Biochemist: Which surface of the target does the binder cover?

Structural biologist: A largely helical face of a helix-turn-helix transcriptional regulator from Providencia, where nonpolar side chains lie among charged ones. The 69-residue minibinder meets it with two helices and their connecting loop. All structures and outcomes here are computed, not measured, so every statement about binding is a prediction.

Biochemist: The target sequence is: MNSTNSISSQVGLNLKKLRCDAGFTAFQFAKLVGIKSEQQLYRYERGVNKIGIDELVAALKALDISIGDFFEQIDKESLATDEFVDIDKEKHYIETQMIIDPSSNTY

The starting binder, our first parent sequence, is: PSIALYRRLFSLFLAYLRELLEDARRAAAEAGGPPSPDAPDETEADVRRALRRMLREFEEWWRRLLAAQ

Co-folded model of the target and the binder:
Amino acid sequence: MNSTNSISSQVGLNLKKLRCDAGFTAFQFAKLVGIKSEQQLYRYERGVNKIGIDELVAALKALDISIGDFFEQIDKESLATDEFVDIDKEKHYIETQMIIDPSSNTY
Amino acid sequence: PSIALYRRLFSLFLAYLRELLEDARRAAAEAGGPPSPDAPDETEADVRRALRRMLREFEEWWRRLLAAQ
Repeated sequence: MNSTNSISSQVGLNLKKLRCDAGFTAFQFAKLVGIKSEQQLYRYERGVNKIGIDELVAALKALDISIGDFFEQIDKESLATDEFVDIDKEKHYIETQMIIDPSSNTY
Repeated sequence: PSIALYRRLFSLFLAYLRELLEDARRAAAEAGGPPSPDAPDETEADVRRALRRMLREFEEWWRRLLAAQ
């Protein structure tokens, strides 16, 4: 049983599925989206590198898929998921990281 | 769509954003000199800027989904 619940691995795998389903080669898709090279796209798809937000948004736009539908697909593929991501803890973490000046970060 | 579905999807989204932030911080802490051409381009500031945009887009998507019910 593969316990690969790494969100970056699931993002990459689903991006590859959607790209292939749409009929793009890695070369075509990298150029369309503005990814540096097809090698970098392969690294994103394998989960070796994490695709950044700007590139992810561009990729999903090129595939005509909203970010919500994309993550819904990931959620469905993780059927036995008990996503131990505590929403309250994640919101708190993200809120503190949205502050650029670390001196205003209080715990 | 249900609140439980919203929480699951939002949690996945936040987990990804957290991983990006942690990677950007790790790369910055390790880079004493100029970054190589192969290093990740996205800085912590870039990730923080994109975070606000993506959170808004996700919540807007959710509102549209509820309205379609």

What does L14D, in the binder's first helix, do?

Structural biologist: It ranks worse. Leu14 rests against the target's Glu90, Lys91 and Ile94. Aspartate instead touches target His92 and hydrogen-bonds to Thr96, and the binder shifts, losing neighboring contacts. A short, charged side chain probably cannot replace leucine's nonpolar packing.

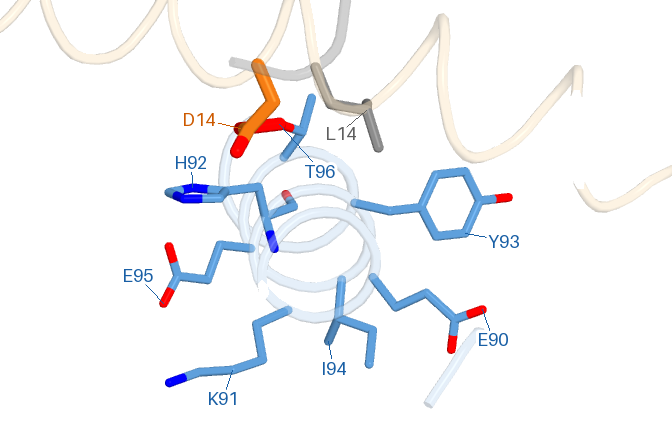
L14D near target Glu90, Lys91, His92, Ile94 and Thr96, with the old side chain gray, the new one orange and target residues blue. Here and below, any dashes link polar atoms that lie close in one sampled model; the discussion ignores those that don't recur across predictions.

Biochemist: What about E42V, in the loop?

Structural biologist: The ranking hardly moves, so the parent sequence stays. Glu42 only grazes the target's Gly52, Ile53 and Asp54, and valine just brushes Gly52. Removing the negative charge seems to achieve little by itself.

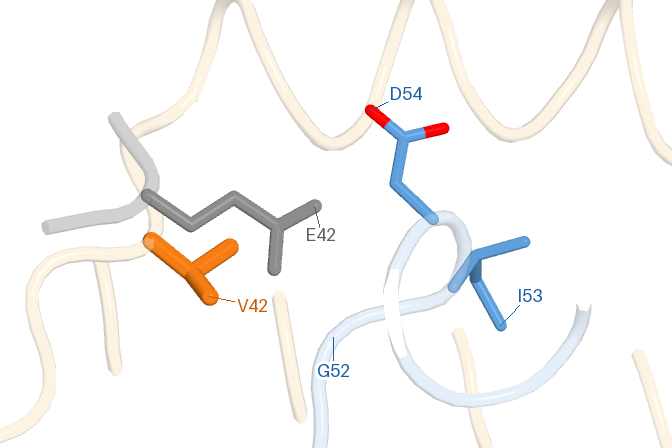
E42V beside target Gly52, Ile53 and Asp54.

Biochemist: And E42Y at the same position?

Structural biologist: That is a predicted gain, and this mutant becomes the parent sequence. Tyrosine lies against target Gly52, which glutamate scarcely reached. Glycine leaves the backbone accessible, and a broad ring may cover it better than valine can. Other contacts change too, including a new hydrogen bond from binder Asp41 to target Tyr44.

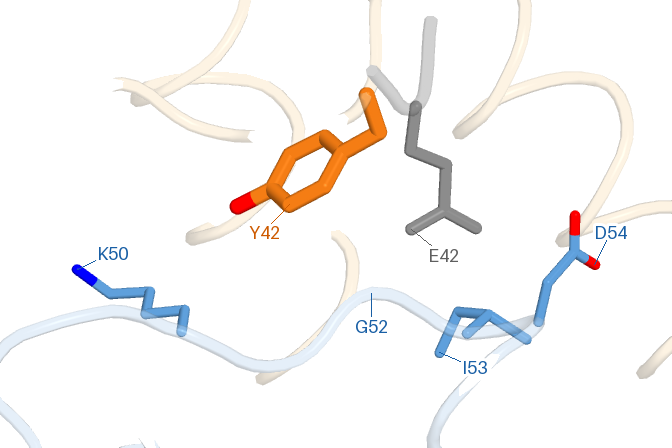
E42Y with target Lys50, Gly52, Ile53 and Asp54.

Biochemist: How does R53G, in the second helix, fare?

Structural biologist: It comes out level and is not kept. Binder Arg53 forms a salt bridge with target Asp54, whereas glycine makes no lasting contact. The bridge appears dispensable, as often happens where water competes for the charges.

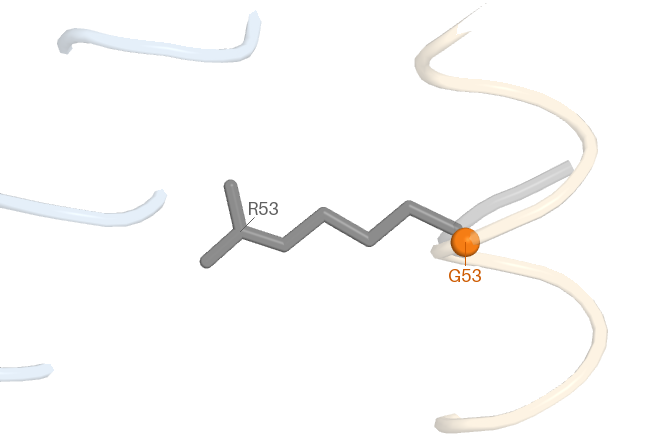
R53G, with the old binder laid onto the new pose and no target residue near enough to draw.

Biochemist: Back in the first helix, what happens with Y16E?

Structural biologist: The mutant is far less likely to bind, by the model. Tyr16 nestles among the target's Ile7, Ser8, Val11, Lys50, Ile51 and Ile53, and hydrogen-bonds to the Ile51 backbone. With glutamate, the binder cannot be placed reliably. I infer that this mostly nonpolar pocket cannot tolerate trading a ring for a charge, which is costly to bury.

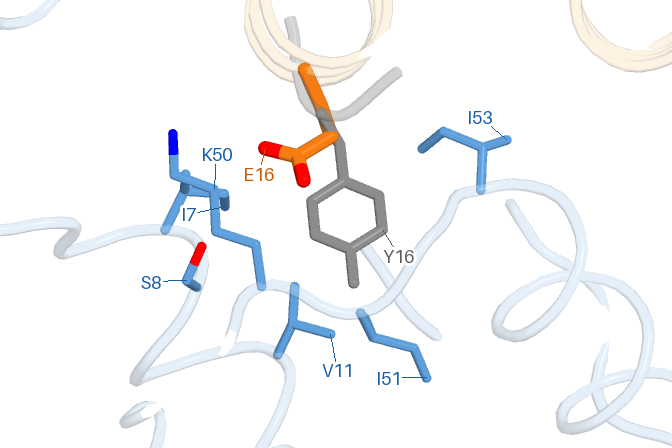
Y16E among target Ile7, Ser8, Val11, Lys50, Ile51 and Ile53.

Biochemist: And L20A, one turn along?

Structural biologist: It brings a large predicted loss. Leu20 sits against target Lys50 and Ile53, while the alanine mutant has no trustworthy bound arrangement to inspect. A methyl group is presumably too short to fill that space, next to the pocket holding binder Tyr16.

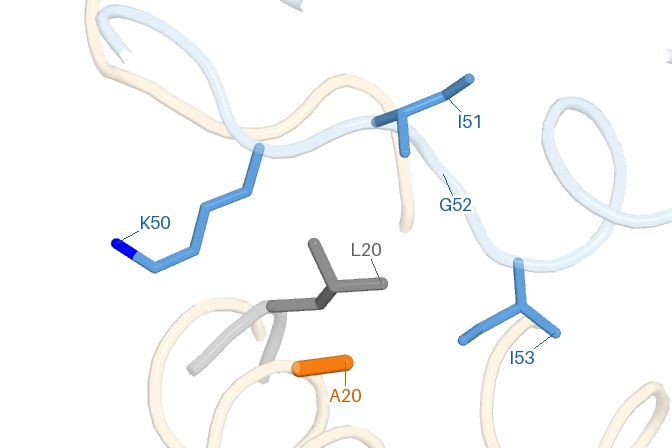
L20A facing target Lys50, Ile51, Gly52 and Ile53.

Biochemist: What does E57M do in the second helix?

Structural biologist: There is no clear change in rank, so glutamate stays. Methionine packs against target Val57, which binder Glu57 only skims. Other contacts come and go, with binder Tyr16 losing target Ile53. An added nonpolar contact need not improve the interface as a whole.

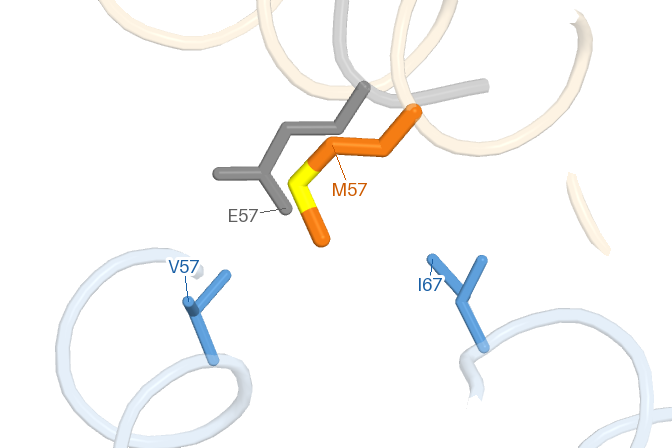
E57M near target Val57 and Ile67.

Biochemist: How about F13M, in the first helix?

Structural biologist: This one ranks better and joins E42Y in the parent sequence. Phe13 touches target Ile53 and Phe71, while methionine keeps only Phe71. Elsewhere, binder Leu14 regains target Glu90 and binder Phe58 loses target Ile67. A flexible chain may fit more comfortably than a rigid ring, but the contacts alone do not explain the gain.

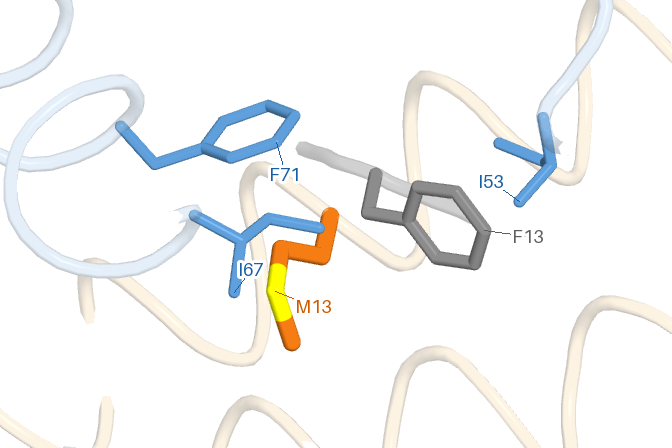
F13M with target Ile53, Ile67 and Phe71.

Biochemist: What comes of S11N, in the same helix?

Structural biologist: Essentially a tie, and serine is retained. Both small polar side chains lean on target Ile87. Some contacts elsewhere disappear, including that of binder Arg7 with the same isoleucine, without evident cost.

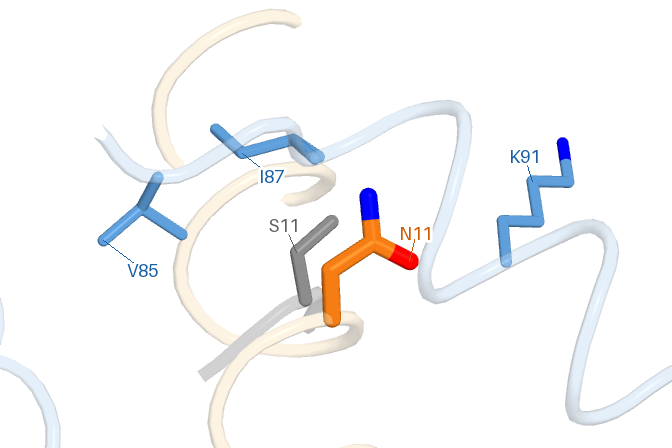
S11N beside target Val85, Ile87 and Lys91.

Biochemist: And R18H, further along that helix?

Structural biologist: It ranks about the same and is not carried forward. Arg18 forms a salt bridge with target Glu90 and lies against Tyr93, but also sits near the target's positive Lys89. Histidine holds no steady contact. Losing a repulsion might offset losing the attractions, or these contacts may simply matter little.

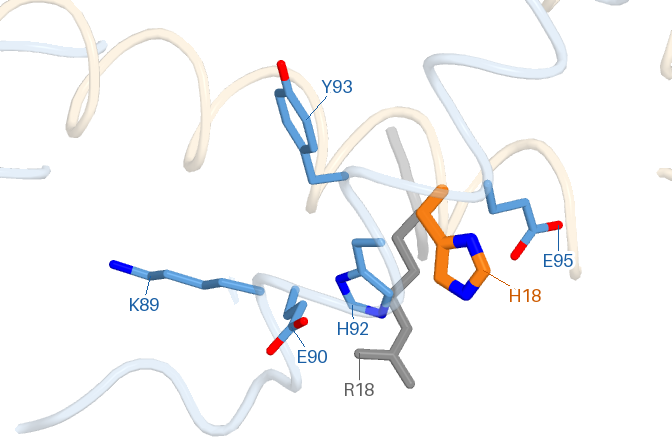
R18H near target Lys89, Glu90 and Tyr93.

Biochemist: In the second helix, what is the result of A50D?

Structural biologist: The prediction is neutral, leaving the parent sequence as it is. Like alanine, aspartate contacts target Ile53, although it brings a negative charge near target Asp54. Perhaps the carboxylate stays wet enough to soften that repulsion.

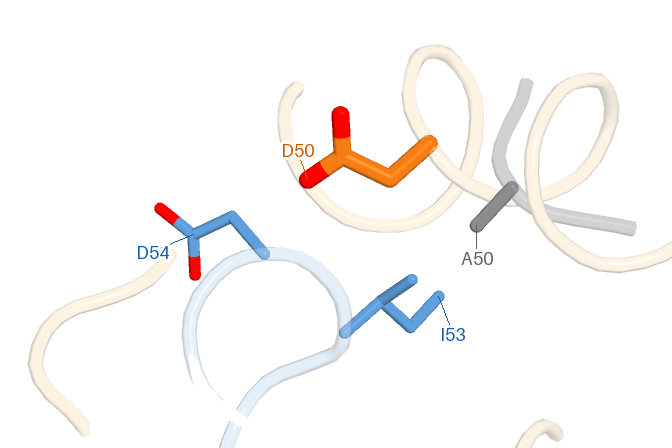
A50D next to target Ile53 and Asp54.

Biochemist: And A50I?

Structural biologist: That mutant ranks far worse. Isoleucine keeps alanine's contact with target Ile53 and adds Asp54, so lost packing at this position is not the explanation. Since aspartate is tolerated, I suspect shape: isoleucine is bulkier and branches right beside the backbone, which may keep the helix from seating closely.

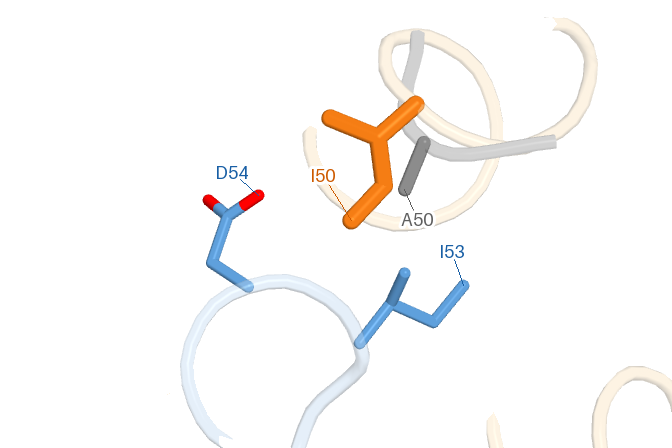
A50I next to target Ile53 and Asp54.

Biochemist: What does L17A do in the first helix?

Structural biologist: By the model, it makes the design more likely to bind, and it enters the parent sequence. Leu17 presses on target Ile53, whereas alanine hardly reaches it. Binder Leu20 now also meets target Gly52, while binder Arg25 and Asp41 lose polar contacts. Less bulk may let the helix settle better around target Ile53, though that is an inference.

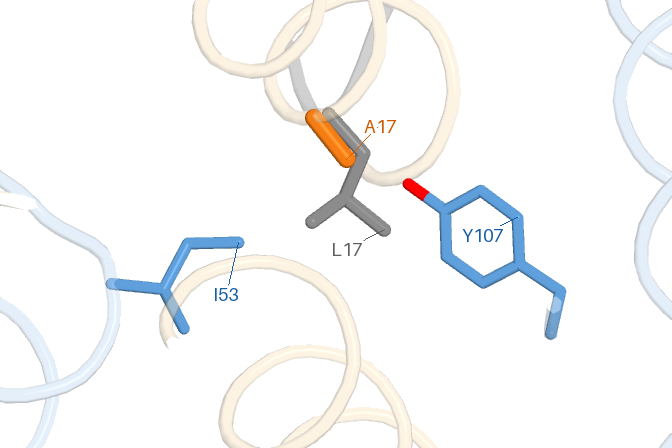
L17A with target Ile53 and Tyr107.

Biochemist: Returning to binder position 16, how does Y16F compare?

Structural biologist: It is on a par with the parent sequence, which keeps tyrosine. Phenylalanine gives up the hydrogen bond to the target's Ile51 backbone but preserves the packing with Ile7, Ser8, Val11, Ile51 and Ile53, and adds Leu56. Alongside Y16E, this suggests the ring matters more than the hydroxyl, although new hydrogen bonds from binder Glu19 to the target backbone may compensate.

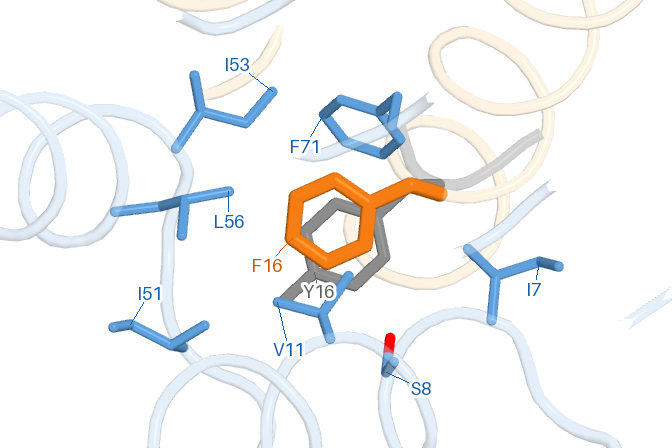
Y16F among target Ile7, Ser8, Val11, Ile51, Ile53 and Leu56.

Biochemist: What about D23L, later in the first helix?

Structural biologist: Neither a gain nor a loss is predicted, so aspartate remains. Asp23 both touches target Lys50 and pairs with its charge, and leucine keeps only the packing. Binder Glu19 takes up a salt bridge with that lysine, possibly standing in for the missing one.

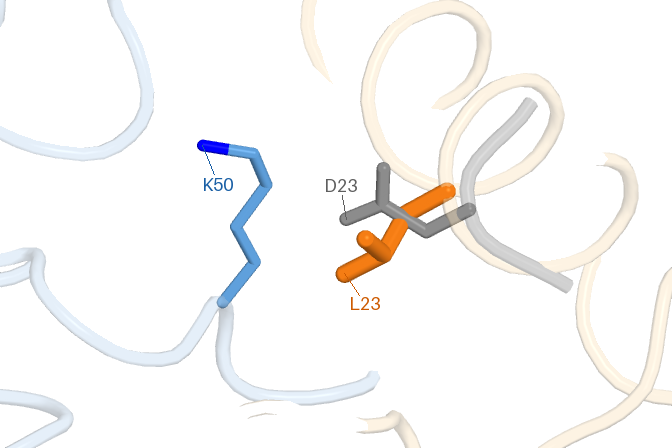
D23L beside target Lys50.

Biochemist: And R7E, early in that helix?

Structural biologist: The rank is much the same, and the substitution is not adopted. Arg7 rests on target Ile87, close to the like charge of Lys91. Glutamate forms a salt bridge with that lysine, but both it and binder Ser11 lose touch with Ile87. Better charge pairing may be balanced by poorer packing.

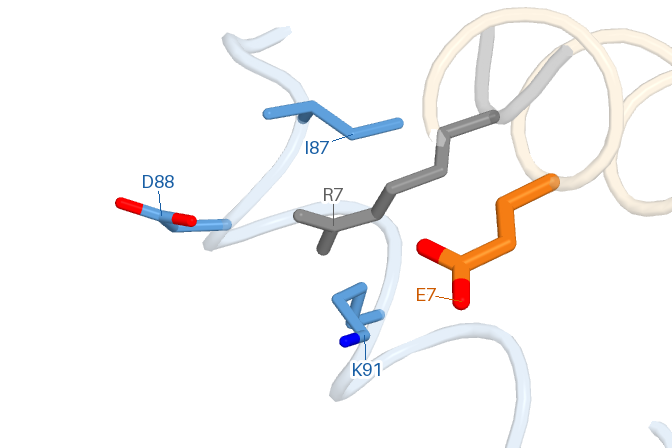
R7E near target Ile87, Asp88 and Lys91.

Biochemist: Which design ranks best overall?

Structural biologist: The one carrying E42Y, F13M and L17A, which ranks far better than the start and has a confidently predicted interface. Its sequence is: PSIALYRRLFSLMLAYARELLEDARRAAAEAGGPPSPDAPDYTEADVRRALRRMLREFEEWWRRLLAAQ

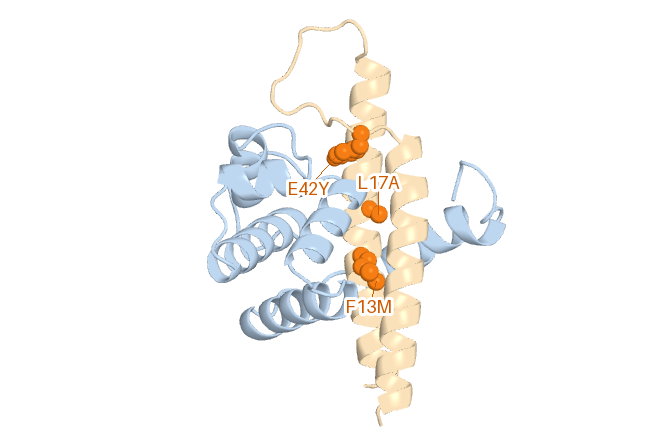
The whole final complex, with the target pale blue, the binder pale orange and the side chains from F13M, L17A and E42Y as orange spheres.

Biochemist: So what does this target want from a binder?

Structural biologist: The predictions favor well-fitted nonpolar packing, led by the binder's first helix. Position 16 calls for an aromatic ring, tyrosine or phenylalanine, in the pocket around target Ile7, Val11 and Ile51. Leucine suits position 20, against target Lys50 and Ile53, and position 14, against target Ile94. In the loop, tyrosine at 42, over target Gly52, is preferred to glutamate or valine.

Bigger is not always better around target Ile53 and Phe71. The model prefers methionine to phenylalanine at binder position 13 and alanine to leucine at 17, and alanine is enough at 50.

The substitutions to avoid, on these predictions, are an acidic residue at binder position 14 or 16, trimming Leu20 to alanine, and isoleucine at 50. Those tried at 7, 11, 18, 23, 53 and 57 make little difference, even when they make or break a salt bridge. Predicted binding seems to depend more on side-chain size and shape in the nonpolar center than on any single charge pair around it.